# A Nanobody at an Aromatic and Acidic Site on Nitric Oxide Synthase

A surface that mixes aromatic rings with carboxylates poses a double problem: a binder must cover the rings while leaving the charges either solvated or hydrogen-bonded. Such a site occurs on nitric oxide synthase from Burkholderiales, represented here by a sequence that may be a single domain. All structures and binding outcomes below are computational predictions, and none comes from an assay.

Target sequence: MSTPSKLLILVGTMTNTAEYVAQAIEMDCADLVSSIEVRLMDGLGIQVFEEDALYVICTSTYGAGDVPDNARHLYESLASEPKYLGSVRYGVIALGDSVYPQTFCNGGLRFDERLADLGAVRIGEVFRHDASAGTEPEVVCTAWAREWLAFALNATT

Starting nanobody (VHH): QVQLQESGGGLVQAGGSLRLSCAASGRTSGISMMGWYRQAPGKERELVATILSVGMIIYADSVRGRFTIARDNAKNTVYLQMNSLNPEDTAVYYCNAQRIRRGSAGLDQYWGQGTQVTVSS

Predicted complex (target, then binder):
Amino acid sequence: MSTPSKLLILVGTMTNTAEYVAQAIEMDCADLVSSIEVRLMDGLGIQVFEEDALYVICTSTYGAGDVPDNARHLYESLASEPKYLGSVRYGVIALGDSVYPQTFCNGGLRFDERLADLGAVRIGEVFRHDASAGTEPEVVCTAWAREWLAFALNATT
Amino acid sequence: QVQLQESGGGLVQAGGSLRLSCAASGRTSGISMMGWYRQAPGKERELVATILSVGMIIYADSVRGRFTIARDNAKNTVYLQMNSLNPEDTAVYYCNAQRIRRGSAGLDQYWGQGTQVTVSS
């Protein structure tokens, strides 16, 4: 049995929205997997990807399309201390605002690019949530995550 | 309690196109995933493309850029547009639908009978 028993949601956020999204996912999806952990990216390095888990990168976009401050150490470690991540399976929830189309969701997209360069395998497409859409991110991201997780648990074997 | 009916298969020359469709009937409420798998002789069944009710799309690497999946949730129908076909795409294509169970990681799965796609050189 190679099905992971854990979902690890790594959170990059400046204003707590991504953390609230991750917490809503943890509560709604608890019936699908043995454990779900929400972990803020503060101080993390590339070694976080050594755990036996499915990963979700849940991050906002800050400034001119940058990763949030609490995500910077992890993001930079993917370039400065690279290792092969071929066994890593992940999804991305990228928060952004289409009012800024040049940088829309770039925080999550930057993480996706670096993980893919290291051999990690994204399950599905990057999920983008638009702050200008008038929808609640917790509701829409949780609906996406539930279907994503069910798919990912059955696809990783 | 879900029946899947495929259509659109057949014989086509390399470089050609086909469009598959699959209509779900029966107890279709709550179907979360619909898509296509294929099985060539002597090979294991493999995912081709799937689309979730939330709009997430997944393609096998071998078909990305050539195949397009679309879903009409109101009609519980999924379509696969297959362009730039080559002989390696020859297989029986099966429609698949999945419903997420509450209280477990399990899925209820439903399969069509399959439709043959043959790509000649």

Residues are numbered sequentially along each chain, without an antibody numbering scheme. On the target, a helical stretch presents the aromatic W144, W148 and F151 alongside R146, E147 and N154, and nearby loops supply the acidic D31 and E125. The nanobody meets them with its three binding loops, CDR1, CDR2 and CDR3, and a little of its framework. Each design makes one or more swaps in the template, meaning the best nanobody so far, which at first is the starting sequence.

## The CDR2 edge and the CDR3 flank

The first swap, I57E, places an acid in CDR2 where isoleucine only grazes target E125. It is predicted to be harmless but brings no gain, so the template stays. The glutamate also makes only marginal contact with E125, which probably explains why the like charges cost nothing evident.

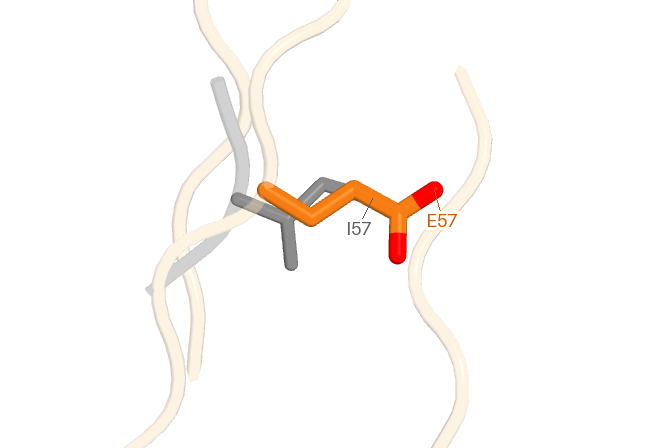
The I57E swap, with no target residue near enough to draw; close-ups show the old side chain in gray, the new one in orange and target residues in blue. Only one of the repeated predictions is pictured each time, with dashes for its possible hydrogen bonds; some don't hold up in repeat predictions, and the text doesn't count them.

In CDR3, L107K substitutes lysine for a leucine that rests against target N154. Predicted affinity falls steeply, and the nanobody can no longer be placed reliably on the target. A plausible reason is that leucine offers a compact nonpolar contact, whereas lysine brings a charge that is costly to withdraw from water.

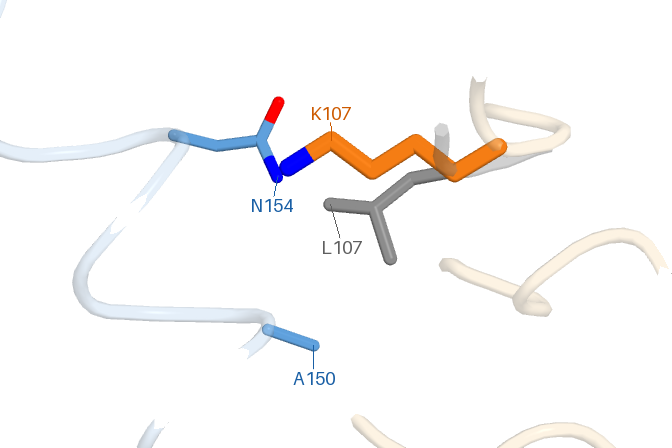
L107K laid onto the template's pose, beside target A150 and N154.

L107R exchanges the same leucine, and its contact with target N154, for arginine. This swap is computed to be strongly unfavorable and leaves the binding geometry uncertain. Since lysine and arginine fare alike, the position seems ill suited to a long cationic side chain, whatever its capacity for hydrogen bonding.

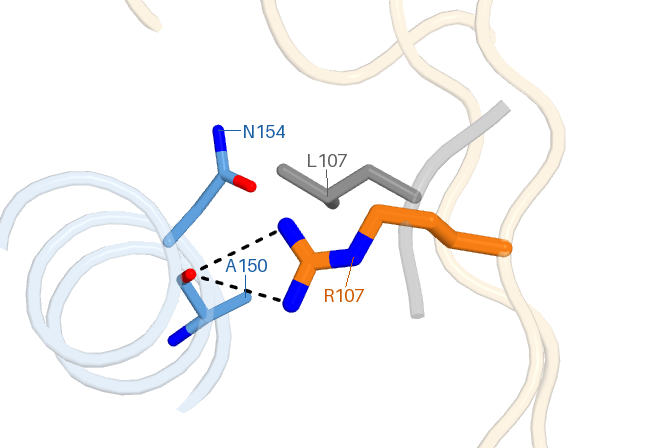
L107R with target A150 and N154.

## Contacts around the helix and the D31 loop

Binder M33, in CDR1, lies against target A150 and F151, and M33Y gives it an aromatic ring. The swap is predicted to diminish binding. Yet the tyrosine contacts target E147 and F151 and hydrogen-bonds to their backbone, while binder S32 gains a hydrogen bond to E147. These contacts do not explain the loss, and they show that added hydrogen bonds need not make a better design.

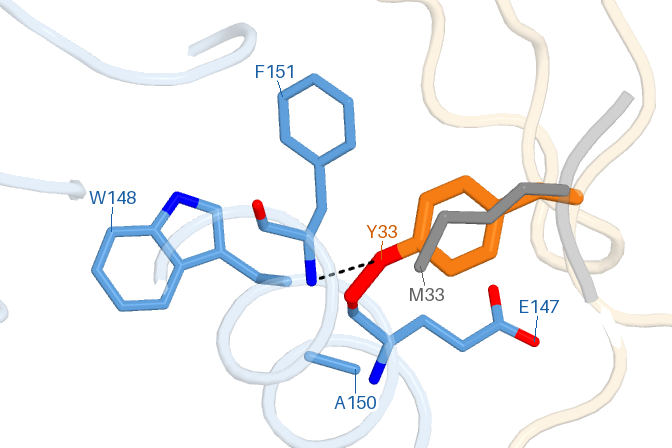
M33Y among target E147, W148, A150 and F151.

A105Y enlarges a CDR3 alanine that only brushes target D31 and L32. Predicted affinity is essentially unchanged, and the swap is not kept. The tyrosine spreads over target D31, L32, V33 and S34 and hydrogen-bonds to the S34 backbone. Perhaps the cost of immobilizing and desolvating it offsets what this extra surface provides.

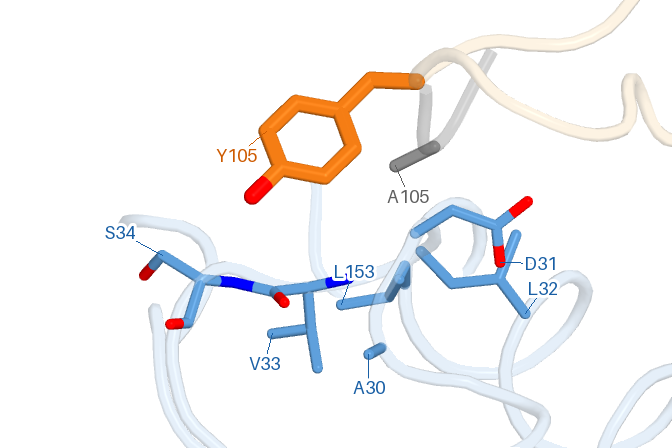
A105Y with target A30, D31, L32, V33, S34 and L153.

Binder S53, in CDR2, hydrogen-bonds to target E147 through both its backbone and its hydroxyl. Replacing it with leucine, S53L, is predicted to impair binding, and no dependable arrangement of the complex emerges. Leucine has no hydroxyl to offer, so it probably leaves the carboxylate short of a partner while crowding it with hydrocarbon.

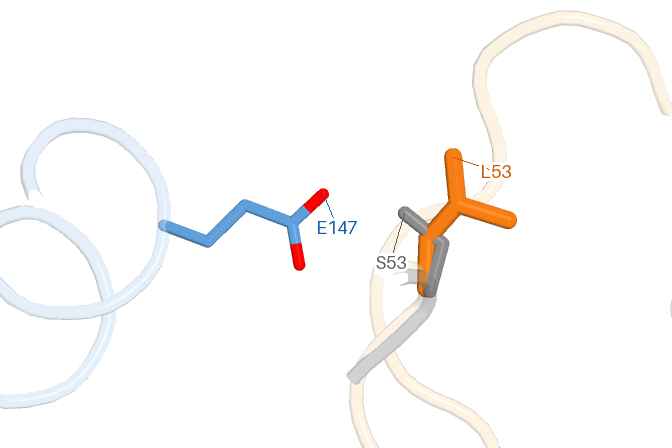
S53L next to target E147.

The design I58V/L107K shortens a CDR2 isoleucine that touches target G124 and F151, and again puts lysine in place of the leucine at target N154. The pair is predicted to be very harmful, with no well-defined binding mode. L107K alone incurs a large penalty and could account for this one, so little can be learned here about valine at position 58.

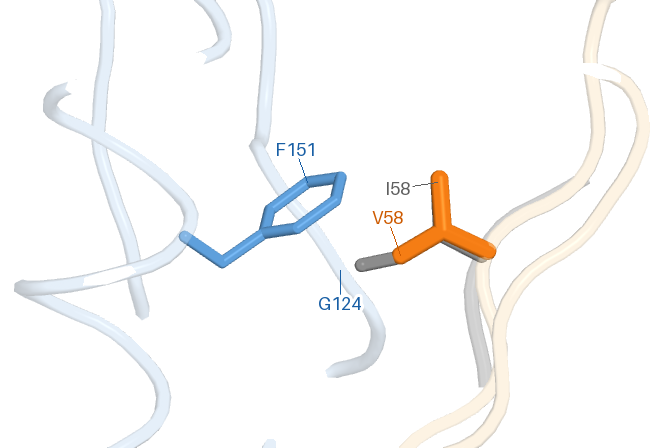
The I58V swap of I58V/L107K, with target G124 and F151.

G30S/M33L alters CDR1 at a glycine with no persistent target contact and at the methionine that meets target A150 and F151. Predicted affinity drops sharply, and the nanobody's placement becomes unreliable. Branched leucine may fit less well than flexible methionine, as may the rigid tyrosine tried earlier. The loop might equally need glycine's backbone freedom, and this design cannot separate the two effects.

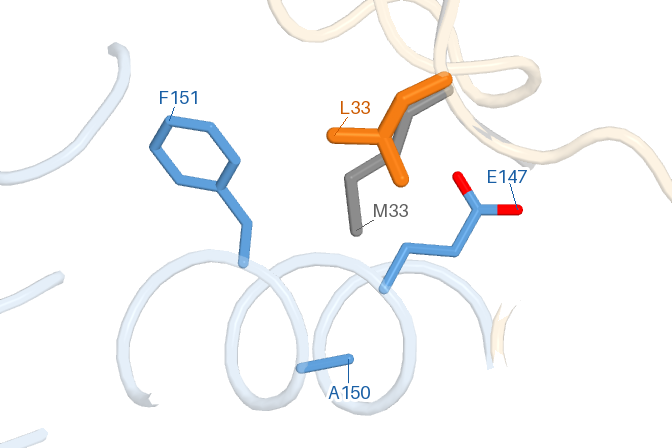
The M33L swap of G30S/M33L, with target E147, A150 and F151.

M56K introduces lysine where a CDR2 methionine nestles against target G124, W144 and W148. It is computed to be highly unfavorable, and the model settles on no trustworthy pose. The side chains are similar in length and flexibility, so the likely difficulty is the burial of an ammonium group in a largely nonpolar patch.

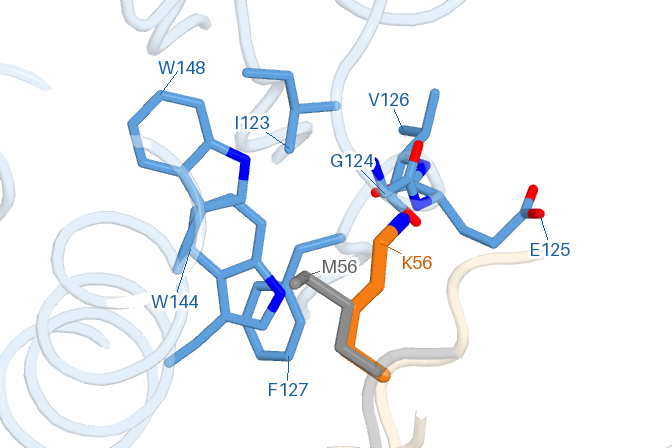
M56K laid onto the template's pose, with target I123, G124, E125, V126, F127, W144 and W148.

At the start of CDR2, T50Y replaces a small threonine that abuts target F151. The swap is predicted to diminish binding greatly, leaving no reliable contacts to inspect. Binder M33, L47 and I58 already gather around that phenylalanine, so there may simply be no room for a tyrosine ring.

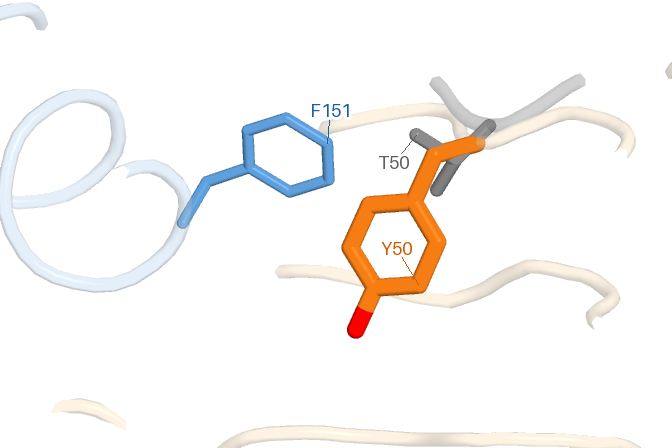
T50Y beside target F151.

In CDR3, the backbone of G103 hydrogen-bonds to target D31. Changing it to proline, G103P, is predicted to impair binding severely, and the docking geometry is left in doubt. Proline lacks an amide hydrogen and cannot adopt many conformations open to glycine, and either limitation could break the link to D31.

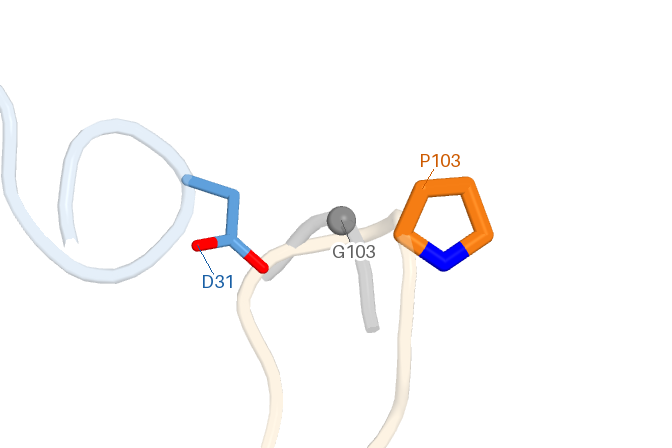
G103P beside target D31.

## The aromatic face and its border

L52F puts phenylalanine in place of a CDR2 leucine that leans on target E147. Predicted affinity rises markedly, and this design becomes the template. The ring keeps the E147 contact and also reaches target W144, W148 and F151, probably filling an aromatic hollow that leucine leaves open. Some neighboring contacts lapse: binder M33 leaves target A150, binder V54 no longer packs against target E147, and binder M56 leaves target G124. The central fit apparently outweighs these losses.

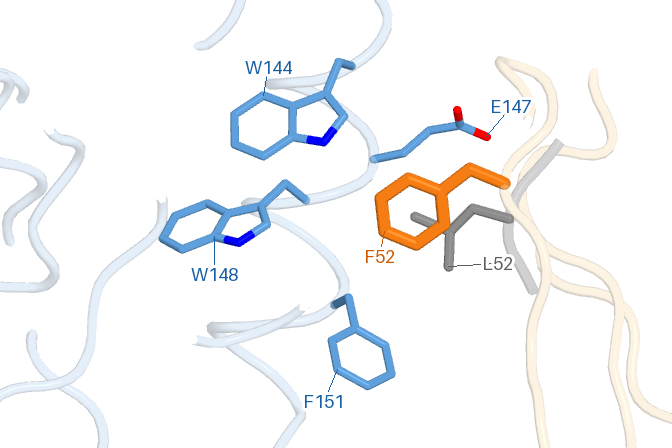
L52F among target W144, E147, W148 and F151.

On the F52 template, R102K/L107A changes an arginine that lies against the like-charged target R146 and trims the leucine at target N154. Together the swaps are predicted to be harmful, and neither is kept. The lysine only skims target D31 and R146, and the alanine has no lasting contact. Lost packing is a reasonable explanation, consistent with the earlier swaps of L107, although either position could be responsible.

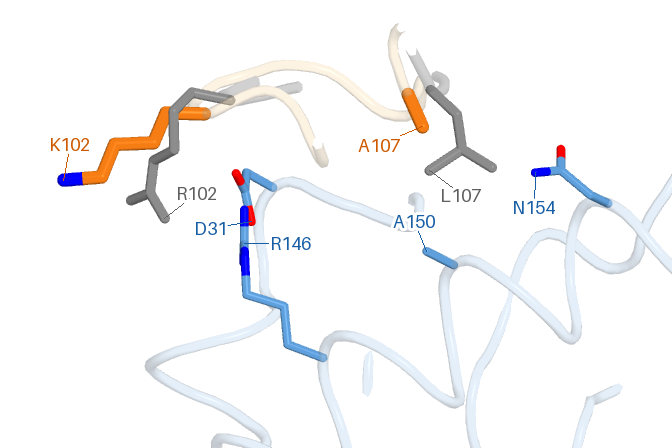
R102K/L107A with target D31, R146, A150 and N154.

## CDR2 between E125 and E147

I57G removes the side chain of the isoleucine that grazes target E125. This swap is predicted to boost binding and joins F52 in the template. Glycine itself scarcely meets E125, but contacts shift elsewhere. Binder V54 gains target F127 and gives up its backbone hydrogen bond to target E147, and the charge of binder R102 no longer sits close to target R146. Because glutamate at position 57 makes no difference on the earlier template, the benefit may come from glycine's flexibility, which could let CDR2 resettle.

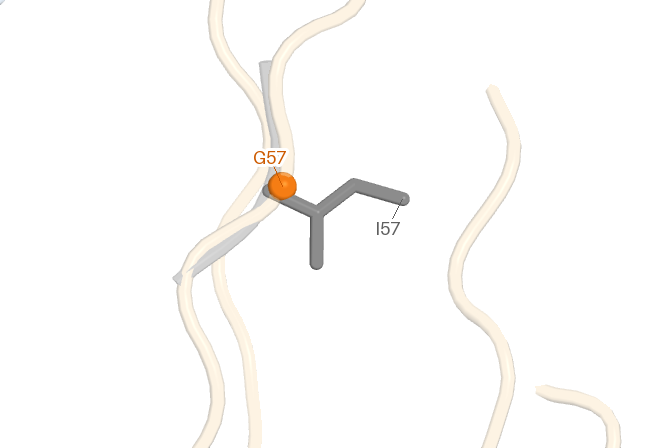
The I57G swap, with no target residue close enough to be shown.

Y59F removes the hydroxyl from a CDR2 tyrosine in glancing contact with target E125. The change is computed to be neutral, and the template retains tyrosine. Phenylalanine makes no consistent contact with the target, suggesting that the hydroxyl contributes little in this setting.

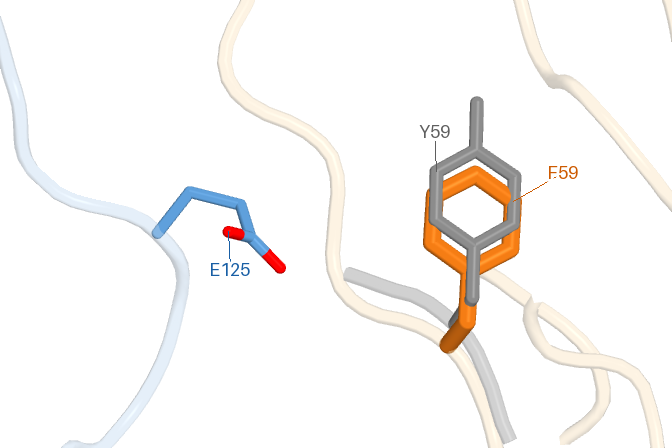
Y59F near target E125.

M56V/I58V shortens two CDR2 side chains. In the current template, the methionine touches target G124, E125 and W144, and the isoleucine touches target G124 and F151. The design is predicted to improve binding, and both swaps are carried forward. V56 sits against target E125, F127 and W144, V58 keeps the isoleucine's partners, and binder G57 between them gains a main-chain hydrogen bond to the backbone of E125. Compact β-branched residues favor an extended chain and may let this segment draw closer, though neither swap can be credited alone.

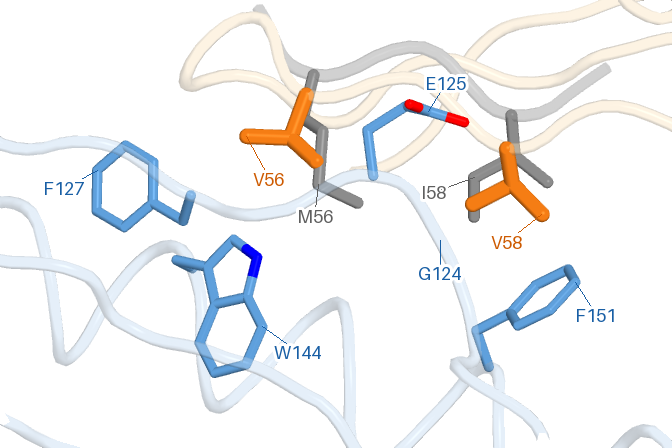
M56V/I58V with target G124, E125, F127, W144 and F151.

S53D places aspartate at the serine whose backbone and hydroxyl still hydrogen-bond to target E147. Predicted affinity falls a long way, no credible pose is found, and the template stands. Aspartate presumably replaces a hydrogen-bond donor with a negative charge facing the carboxylate. Both this swap and S53L remove the hydroxyl, and repulsion may explain the larger penalty here, although the templates differ.

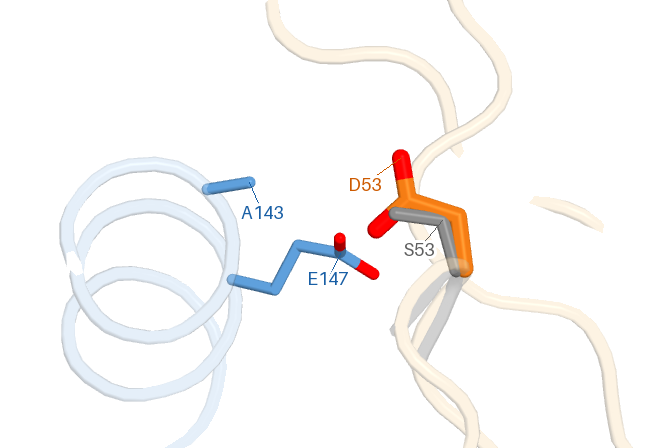
S53D laid onto the template's pose, with target A143 and E147.

## The interface as a whole

The best design is L52F/M56V/I57G/I58V, which is predicted to bind far better than the starting nanobody and has a confidently modelled interface. All four swaps lie in CDR2, but unchanged residues also acquire contacts. Binder R64, in the framework, forms a salt bridge with target E125, although it also lies near the like-charged target R122. In CDR3, S104 makes a backbone-to-backbone hydrogen bond with target D31, while A105 rests on target L32 and L153 and hydrogen-bonds through its backbone to target N154.

Best design: QVQLQESGGGLVQAGGSLRLSCAASGRTSGISMMGWYRQAPGKERELVATIFSVGVGVYADSVRGRFTIARDNAKNTVYLQMNSLNPEDTAVYYCNAQRIRRGSAGLDQYWGQGTQVTVSS

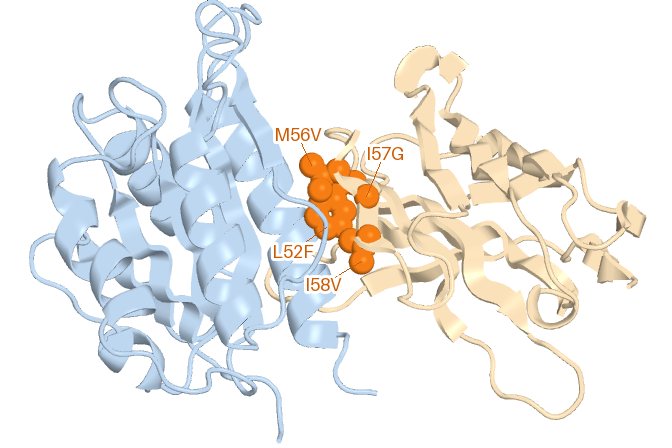
The whole final complex, with the target in pale blue, the binder in pale orange and the side chains that differ from the start as orange spheres.

The predictions favor an interface built around CDR2. Phenylalanine at binder position 52 gives the largest gain, engaging target W144, W148 and F151, and serine at 53 supplies a small hydrogen-bond donor for target E147. Positions 56 to 58 do best as a compact valine–glycine–valine segment, with nonpolar side chains on the aromatic patch and the backbone paired with target E125. Around this core, the predictions favor keeping the binder's flexible M33 and small T50 at target F151, its G103 at target D31, and its nonpolar L107 at target N154.

They disfavor positive charge at binder positions 56 and 107, leucine or an acid at 53, tyrosine at 33 or 50, and proline at 103. A larger ring at 105 or the loss of the hydroxyl at 59 makes little computed difference. Among the swaps tried, added aromatic bulk is predicted to help only at position 52, where it meets the target's own cluster of rings and leaves the neighboring serine free to bond with E147.